A lone tryptophan sits at one edge of the site addressed here on a bacterial DUF433 domain-containing protein, where helices rich in charged residues flank a short loop. All structures and binding outcomes below come from a prediction model, not from measurement.

Target: MTTASTNIGTLVTRTPGLHGGSPHISGKGITVRRVVTWYKRGLNAEEICDRIGNLTLAEVYAALTYYHANKTEIETDLAMQAAEAKRLESLHGGNQPASHE

Starting antibody Fv: VH: EVQLQQSGPELVKPGASVKMSCKASGYTFTHSSMHWVKQKPGQGLEWIGYIFIFFDDTKYNEKFKGKATLTSDKSSSTAYMELSSLTSEDSAVYYCARIGLNGYWGQGTLVTVSA VL: DIVMTQSPATLSVTPGDRVSLSCRASQSIEDMVHWYRQKSHESPRLLIKYASRLISGIPSRFSGSGSGSDFTLSINSVEPEDVGVYYCQNVFQPPKTFGSGTKLEIK

A model of the two together, with the target as the first chain:
């Protein structure tokens, strides 16, 4: 081992049985769709890092790059999560955060 | 030290277009967004939109769609806003801003639309 | 669009007074509000991000509080240099709208 270079291929992964197999940040419980949710609310990569505190800029860019390369997959994932949140809301009658946005 | 240097004042005729610039220094330009804000004399602040430089992703206030166009040049660390089909209602100071984090604003570009 | 309602429109105070400026969002925006001060003929300056996080270099007499839809900027002992117009901004989602501002004046 002669370098401290990060292997970029390890930053986003899938774990069977975790998040329904959705892509997530390696070693963290944060999914690509969650990073994209903040991005779609208008946070840029620096702001996501600042807000979340547990993400590096490299991890955020990996998630956003994954999204831009796999938009259909992640948009479908987002839509499925929004539909599940609505189903749970109707069962519990509670106020939900803006998960449908 | 973060600095946003905006282009100088513009005096333009109705119906024309103007393109103003915002040159950034002191941070990694591509990792951030550039926001644009309008302020008419003696009035408050109105958010126009932003461009996230890395992906060239833009978001506009619906009020400014078709009026404002946001672009950037990564090689010169410069963001641009073009205003089209100018009317007297477009006369204002226009700010570029790196909102969030520590919040840095340019000095503003005065646009005066006069027949 | 999220409407940010600031009150009062103008606040006239004496140096040393404690003041509170109100900002109300038309829907819950969590803690996602920024506060700015704009002095005459200057660009706005960020004072507080995410409702309560004071920006480095801003005096500790400034503080912010609130969550949901009600937010407050406080100055615990006003100084003459605090004159200006204070704006809150929705940073929860686009359009990232500003409030109409509160003008702070010294008597």
């Amino acid at each position: 081992m002669t370098t401290a270079s990060t292997n970029i291929g390890t930053l986003v992964t899938r774990t069977p049985g975790l998040h329904g197999g959705s892509p997530h940040i390696s070693g963290k419980g944060i999914t690509v769709r969650r990073v994209v949710t903040w991005y779609k609310r208008g946070l840029n990569a620096e702001e996501i890092c600042d807000r979340i505190g547990n993400l590096t800029l490299a991890e955020v860019y990996a998630a956003l790059t994954y999204y831009h390369a796999n938009k259909t997959e992640i948009e479908t994932d987002l839509a499925m999560q929004a539909a599940e949140a609505k189903r749970l809301e109707s069962l519990h009658g509670g106020n939900q955060p803006a998960s449908h946005e | 030290e973060v600095q946003l240097q905006q282009s100088g004042p513009e005096l333009v005729k109705p119906g024309a277009s103007v393109k103003m610039s915002c040159k950034a220094s002191g941070y990694t330009f591509t990792h951030s967004s550039m926001h644009w804000v309008k302020q008419k004399p003696g009035q408050g602040l109105e958010w126009i939109g932003y461009i996230f430089i890395f992906f060239d992703d833009t978001k506009y206030n619906e009020k400014f769609k078709g009026k404002a166009t946001l672009t950037s040049d990564k090689s010169s660390s410069t963001a641009y806003m073009e205003l089209s089909s100018l009317t007297s209602e477009d006369s204002a100071v226009y700010y570029c801003a790196r909102i969030g984090l520590n919040g840095y604003w340019g000095q503003g570009t005065l646009v005066t639309v006069s027949a | 669009d999220i409407v940010m309602t600031q009150s009062p429109a103008t606040l006239s105070v004496t140096p040393g007074d404690r003041v509170s400026l109100s900002c109300r969002a038309s829907q819950s925006i969590e803690d996602m509000v920024h506060w700015y001060r704009q002095k005459s003929h200057e660009s706005p300056r960020l004072l507080i991000k995410y409702a309560s996080r004071l920006i480095s270099g801003i005096p500790s007499r400034f503080s912010g509080s609130g969550s949901g839809s009600d937010f407050t900027l406080s100055i615990n002992s006003v100084e003459p240099e605090d004159v200006g117009v204070y704006y809150c901004q929705n940073v929860f989602q686009p359009p990232k709208t500003f409030g109409s501002g509160t003008k702070l004046e010294i008597k």

Binder residues carry H: or L: for the heavy or light chain, numbered sequentially along each; target residues have no prefix. Each mutant is built on and compared with the baseline, the best design so far.

## Mutant 1: L:K96E

In CDR-L3, L:Lys96 rests against Gly42 and hydrogen-bonds to its backbone. Replacement with glutamate is predicted to weaken binding, so lysine stays. Glutamate only grazes Arg41 and Gly42, probably because it cannot donate a hydrogen bond to a backbone carbonyl.

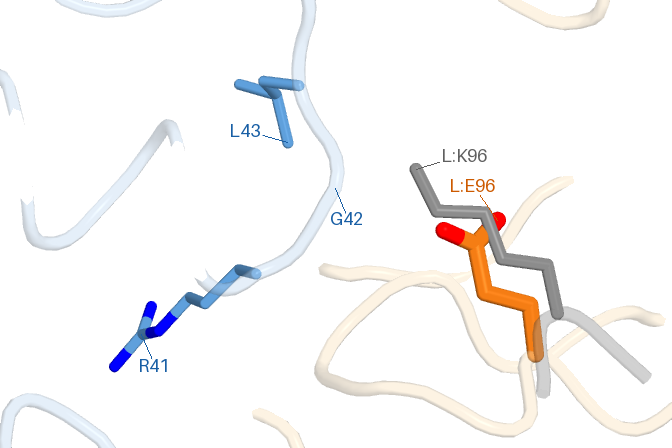
L:K96E beside Arg41, Gly42 and Leu43, with the old side chain gray, the new one orange and target residues blue. Dashes in these pictures mark polar contacts in a single prediction; a bond that most other predictions lack is treated as absent in the text.

## Mutant 2: H:F52V

H:Phe52 in CDR-H2 lies against Tyr39, Asn44 and Tyr61. Valine is superior by the score and enters the baseline. It keeps the Tyr39 contact, while H:Phe55 also reaches Tyr39 and the H:Gly100 backbone hydrogen-bonds to Glu47. The smaller side chain may let neighboring loops settle closer.

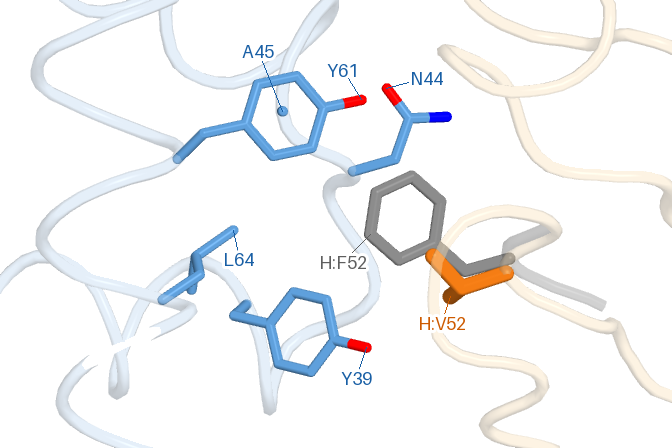
H:F52V with Tyr39, Asn44 and Tyr61.

## Mutant 3: H:L101G

H:Leu101 in CDR-H3 contacts Glu46 and Asp50. Trimming it to glycine is expected to reduce affinity, and the baseline stands. Glycine finds no stable contact in this pose, so apparently nothing repays the lost packing.

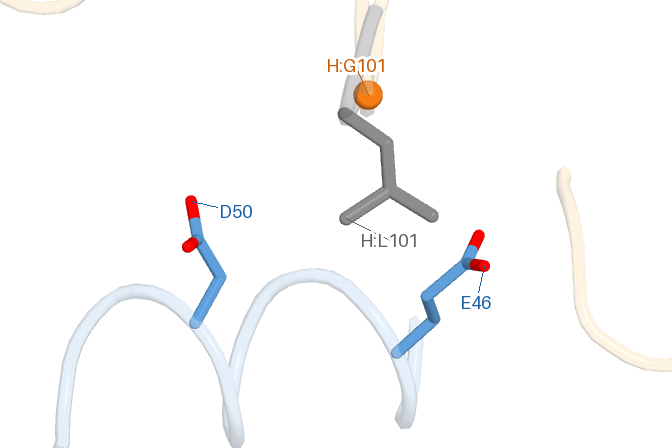
H:L101G with Glu46 and Asp50.

## Mutant 4: H:Y50L

H:Tyr50 in CDR-H2 covers Gly42. The leucine mutant is inferior by the score and is dropped. Leucine hardly reaches Gly42, and despite gains elsewhere, the H:Asp57–His68 hydrogen bond and L:Tyr50–Arg51 contact disappear. A flat ring probably fits this exposed backbone better than a shorter, branched side chain.

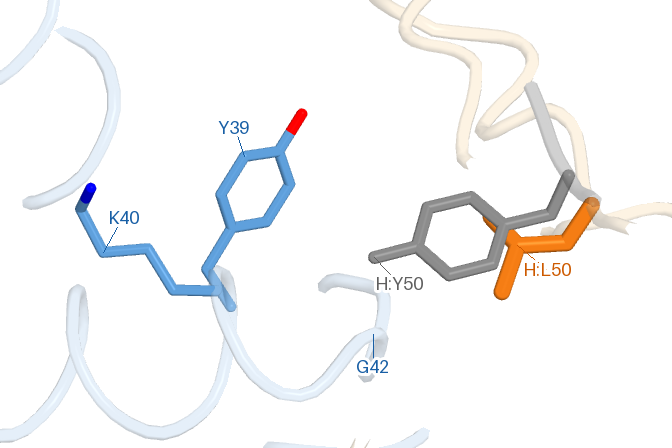
H:Y50L with Tyr39, Lys40 and Gly42.

## Mutant 5: H:S33N

H:Ser33 in CDR-H1 hydrogen-bonds to Asn44. Asparagine here is predicted to weaken binding and is not kept. It touches Asn44 and bonds to the Gly42 backbone, but H:Phe55 leaves Tyr61 and the light chain loses packing against Arg51 and Gly42. Even modest extra bulk seems to disturb the surrounding fit.

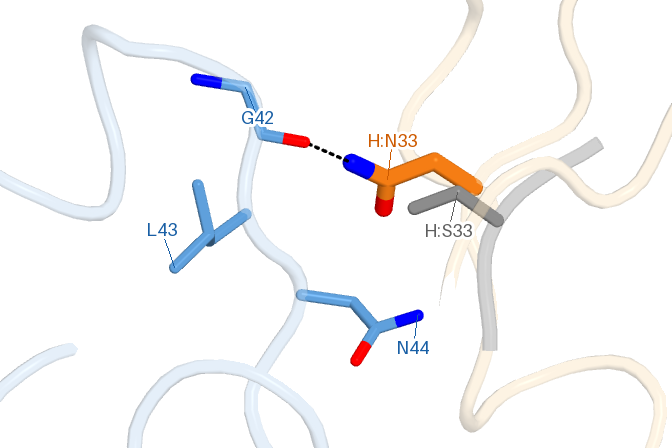
H:S33N with Gly42, Leu43 and Asn44.

## Mutant 6: H:F55L, L:D31S, L:Y50S

H:Phe55 in CDR-H2 contacts Tyr39, Tyr61, Leu64 and His68. Arg51 is held by a salt bridge from L:Asp31 in CDR-L1 and by the L:Tyr50 ring in CDR-L2. Together, the replacements are expected to reduce affinity sharply, and all are discarded. No reliable binding arrangement emerges. Losing aromatic surface and a charge pair is a plausible cause, but their shares cannot be separated.

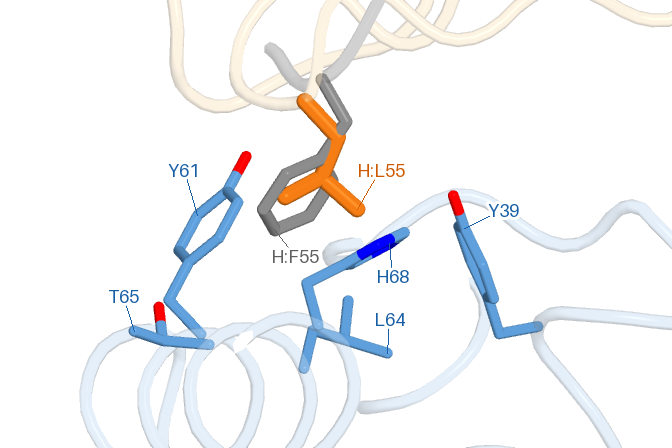
H:F55L with Tyr39, Tyr61, Leu64 and His68.

## Mutant 7: H:T30I, H:G100K, L:M32W

H:Thr30 in CDR-H1 skims Tyr61, the H:Gly100 backbone in CDR-H3 bonds to Glu47, and L:Met32 in CDR-L1 nestles against Trp38, Leu43 and Arg51. The combination is predicted to strengthen binding and becomes the baseline.

H:Ile30 has no lasting contact, H:Lys100 lies against Glu46, and L:Trp32 occupies methionine's patch. The pose shifts: H:Ser33 gains hydrogen bonds to Glu46, H:Tyr50 trades its Gly42 packing for a hydrogen bond to that backbone, and H:His31 leaves Glu46 and Tyr61. The broad indole and new hydrogen bonds may both help, though no single replacement can be credited.

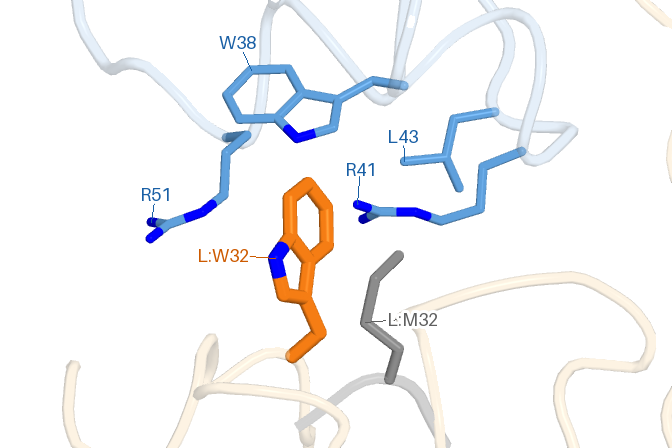
L:M32W with Trp38, Arg41, Leu43 and Arg51.

## Mutant 8: H:Y50R, H:L101D, L:E30Y

H:Tyr50 now bonds to Gly42 and leans on Asn44, while H:Leu101 only brushes Asp50 and L:Glu30 in CDR-L1 only brushes Arg41. This mutant is far inferior by the score and is set aside. H:Arg50 scarcely meets the loop, and L:Tyr30 touches the target's C-terminal tail. H:Asp101 bonds to Asp50 through its backbone but brings like charges together. That repulsion and the loss of H:Tyr50 are likely costs.

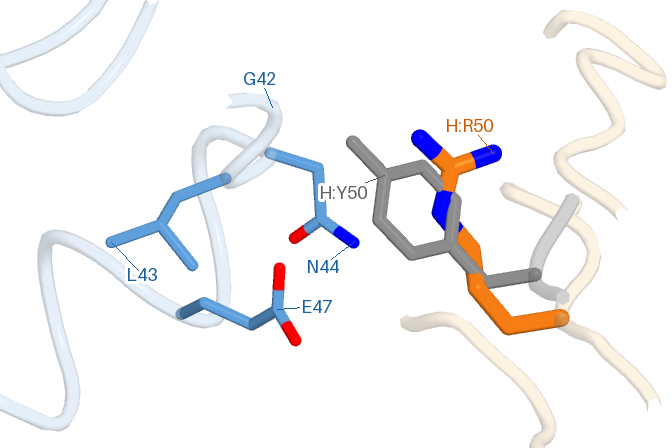
H:Y50R with Gly42, Asn44 and Glu47.

## Mutant 9: H:Y50K, L:F92Y, L:P94A

H:Tyr50 engages Gly42 and Asn44, while in CDR-L3, L:Phe92 meets Arg41 and L:Pro94 meets Gly42. Replacing all three is predicted to weaken binding greatly, leaving the baseline unchanged. H:Lys50 forms a salt bridge with Glu47 and L:Tyr92 retains Arg41, but L:Ala94 loses steady contact. The new charge pair apparently cannot offset a poorer fit around Gly42.

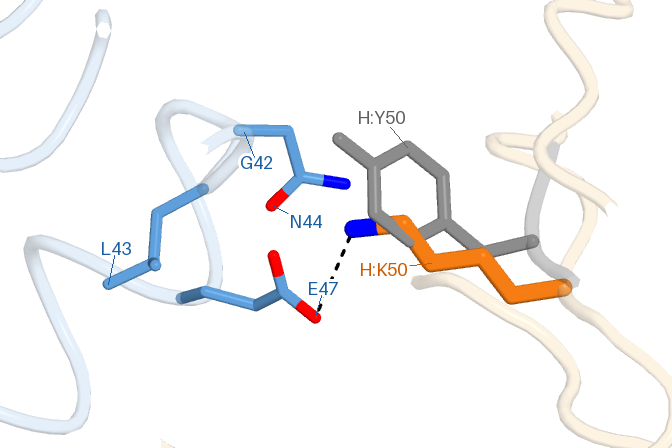
H:Y50K with Gly42, Asn44 and Glu47.

## Mutant 10: H:L101G

This replacement returns on a baseline where H:Leu101 has only a glancing contact with Asp50. Here it is expected to enhance affinity and is carried forward. The glycine backbone hydrogen-bonds to Asp50. Unlike in mutant 3, there is little packing to lose, and glycine presumably offers this bond without aspartate's repulsion.

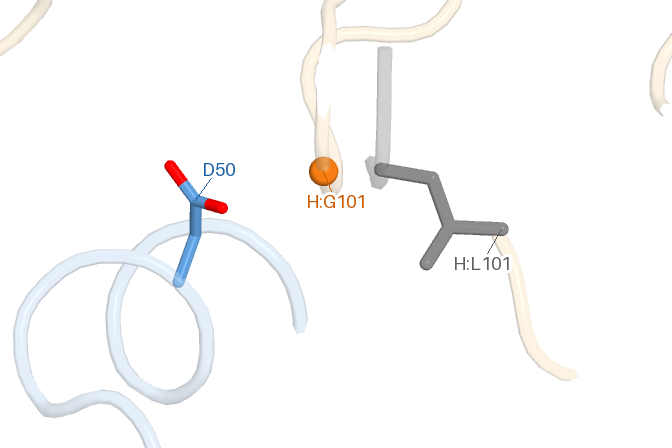
H:L101G with Asp50.

## Mutant 11: H:K100L

H:Lys100 rests against Glu46. Leucine proves far inferior by the score, so lysine remains. Although leucine contacts Glu46 and Glu47, the pose moves and the H:Ser33–Glu46 and H:Tyr50–Gly42 hydrogen bonds vanish. Lysine's charge probably suits this acidic surface and supports the pose that allows those bonds.

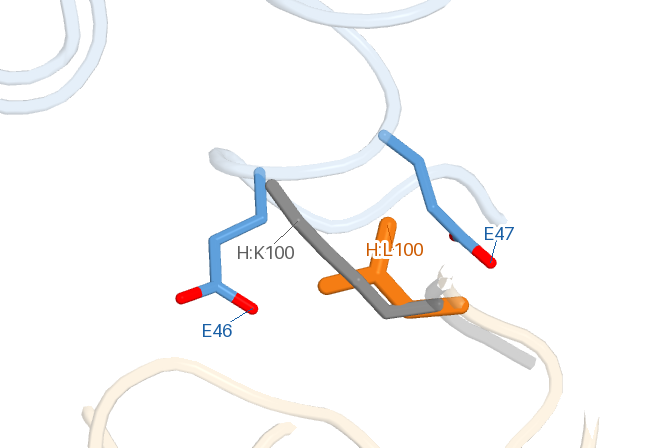
H:K100L with Glu46 and Glu47, the old binder overlaid on the new pose.

## Mutant 12: H:K59Q, H:R98N, L:K49R

H:Lys59 in CDR-H2 grazes Gly42. H:Arg98 in CDR-H3 forms a salt bridge with Glu46, as framework residue L:Lys49 does with Asp50. These replacements are expected to reduce affinity substantially, and none is kept. H:Gln59 merely skims Lys40, neither H:Asn98 nor L:Arg49 holds the target, and H:Ser33 loses Glu46 as the pose shifts. The broken salt bridges are the likeliest explanation.

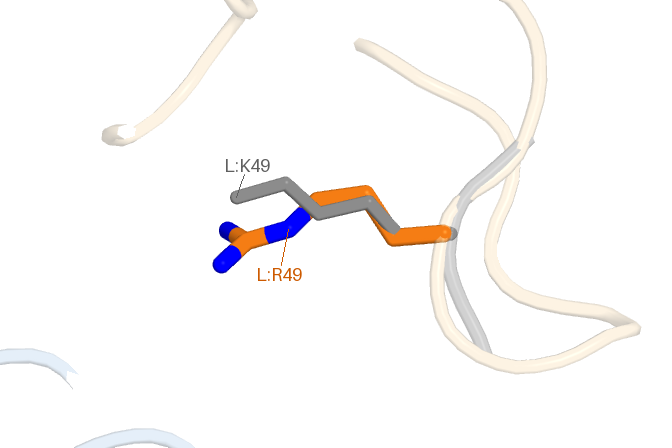
L:K49R, the old binder overlaid on the new pose, with no target residue near enough to draw.

## Mutant 13: H:R98V

Here H:Arg98, the salt-bridge partner of Glu46, changes alone. Valine is predicted to weaken binding severely, so arginine stays. Valine makes no stable contact, and the H:Lys100–Glu46 packing and H:Gly101–Asp50 bond also go. Arginine's reach and charge appear to anchor much of CDR-H3.

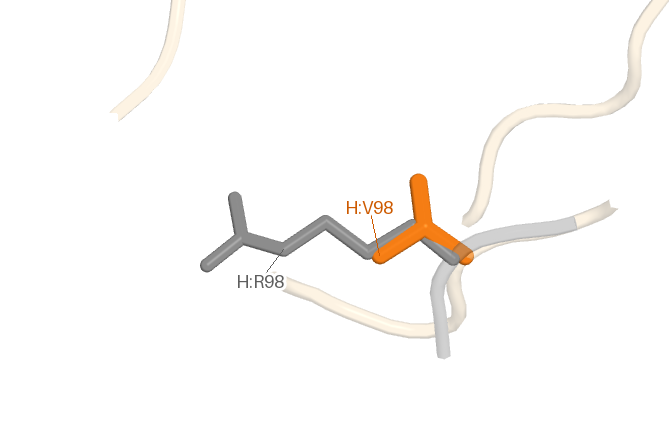
H:R98V, the old binder overlaid on the new pose, with no target residue in drawing range.

## Mutant 14: H:S33L

H:Ser33 hydrogen-bonds to Asn44 and, through both side chain and backbone, to Glu46. By the score, leucine is far inferior, and it is dropped. It presses against Gly42 and Asn44 in a shifted pose, where H:Tyr50 loses its Gly42 bond and both H:Tyr50 and H:Val52 leave Asn44. As with asparagine, crowding seems likely, now compounded by a side chain unable to hydrogen-bond.

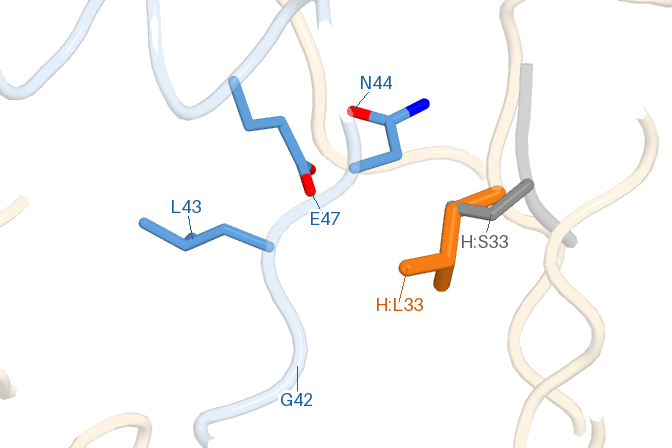
H:S33L with Gly42, Asn44 and Glu47, the old binder overlaid on the new pose.

## Mutant 15: H:S32K

H:Ser32 in CDR-H1 lightly touches Glu46. Lysine is expected to reduce affinity, so serine is retained. Lysine lies against Glu46 without forming a salt bridge; the contacts do not explain the decline.

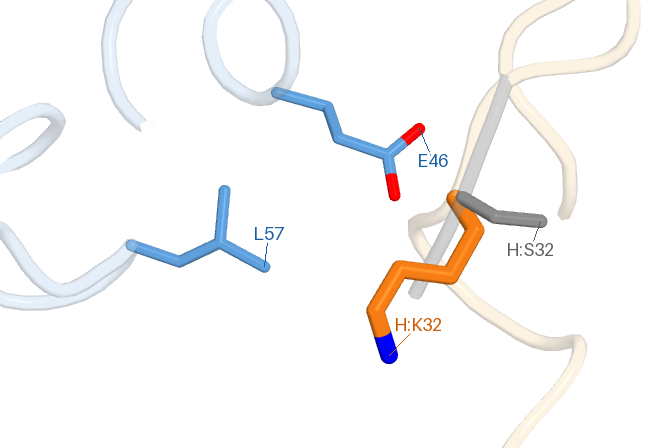
H:S32K with Glu46 and Leu57.

## The resulting design and the target's preferences

The best design is mutant 10, which carries H:T30I, H:F52V, H:G100K, H:L101G and L:M32W. It is far superior to the start by the score, and its interface is predicted with confidence.

Final sequence: VH: EVQLQQSGPELVKPGASVKMSCKASGYTFIHSSMHWVKQKPGQGLEWIGYIVIFFDDTKYNEKFKGKATLTSDKSSSTAYMELSSLTSEDSAVYYCARIKGNGYWGQGTLVTVSA VL: DIVMTQSPATLSVTPGDRVSLSCRASQSIEDWVHWYRQKSHESPRLLIKYASRLISGIPSRFSGSGSGSDFTLSINSVEPEDVGVYYCQNVFQPPKTFGSGTKLEIK

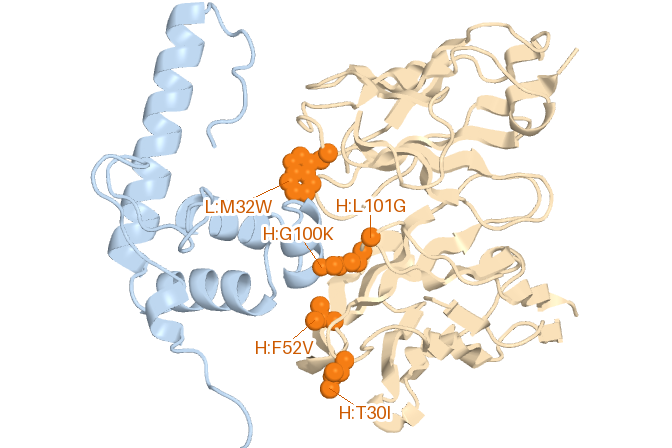
The final complex, with the target pale blue, the binder pale orange and side chains changed from the start as orange spheres.

The predictions favor well-placed positive charges facing the acidic helix: H:Arg98 and H:Lys100 at Glu46, L:Lys96 at Glu47 and L:Lys49 at Asp50. Single replacements support the first three. Along the Gly42–Asn44 loop, they favor a small hydrogen-bonding residue at H:33, tyrosine at H:50 and compact valine at H:52. Glycine suits H:101 once the pose lets its backbone reach Asp50.

L:Trp32, L:Asp31 and L:Tyr50 surround Arg51, H:Phe55 covers Tyr61, and L:Phe92 and L:Pro94 meet Arg41 and Gly42, although these positions were varied only in combination. The predictions argue against bulk at H:33, lysine at H:32, acidic side chains beside the acidic helix, and giving up the ring at H:50 or the charges at H:98 and H:100.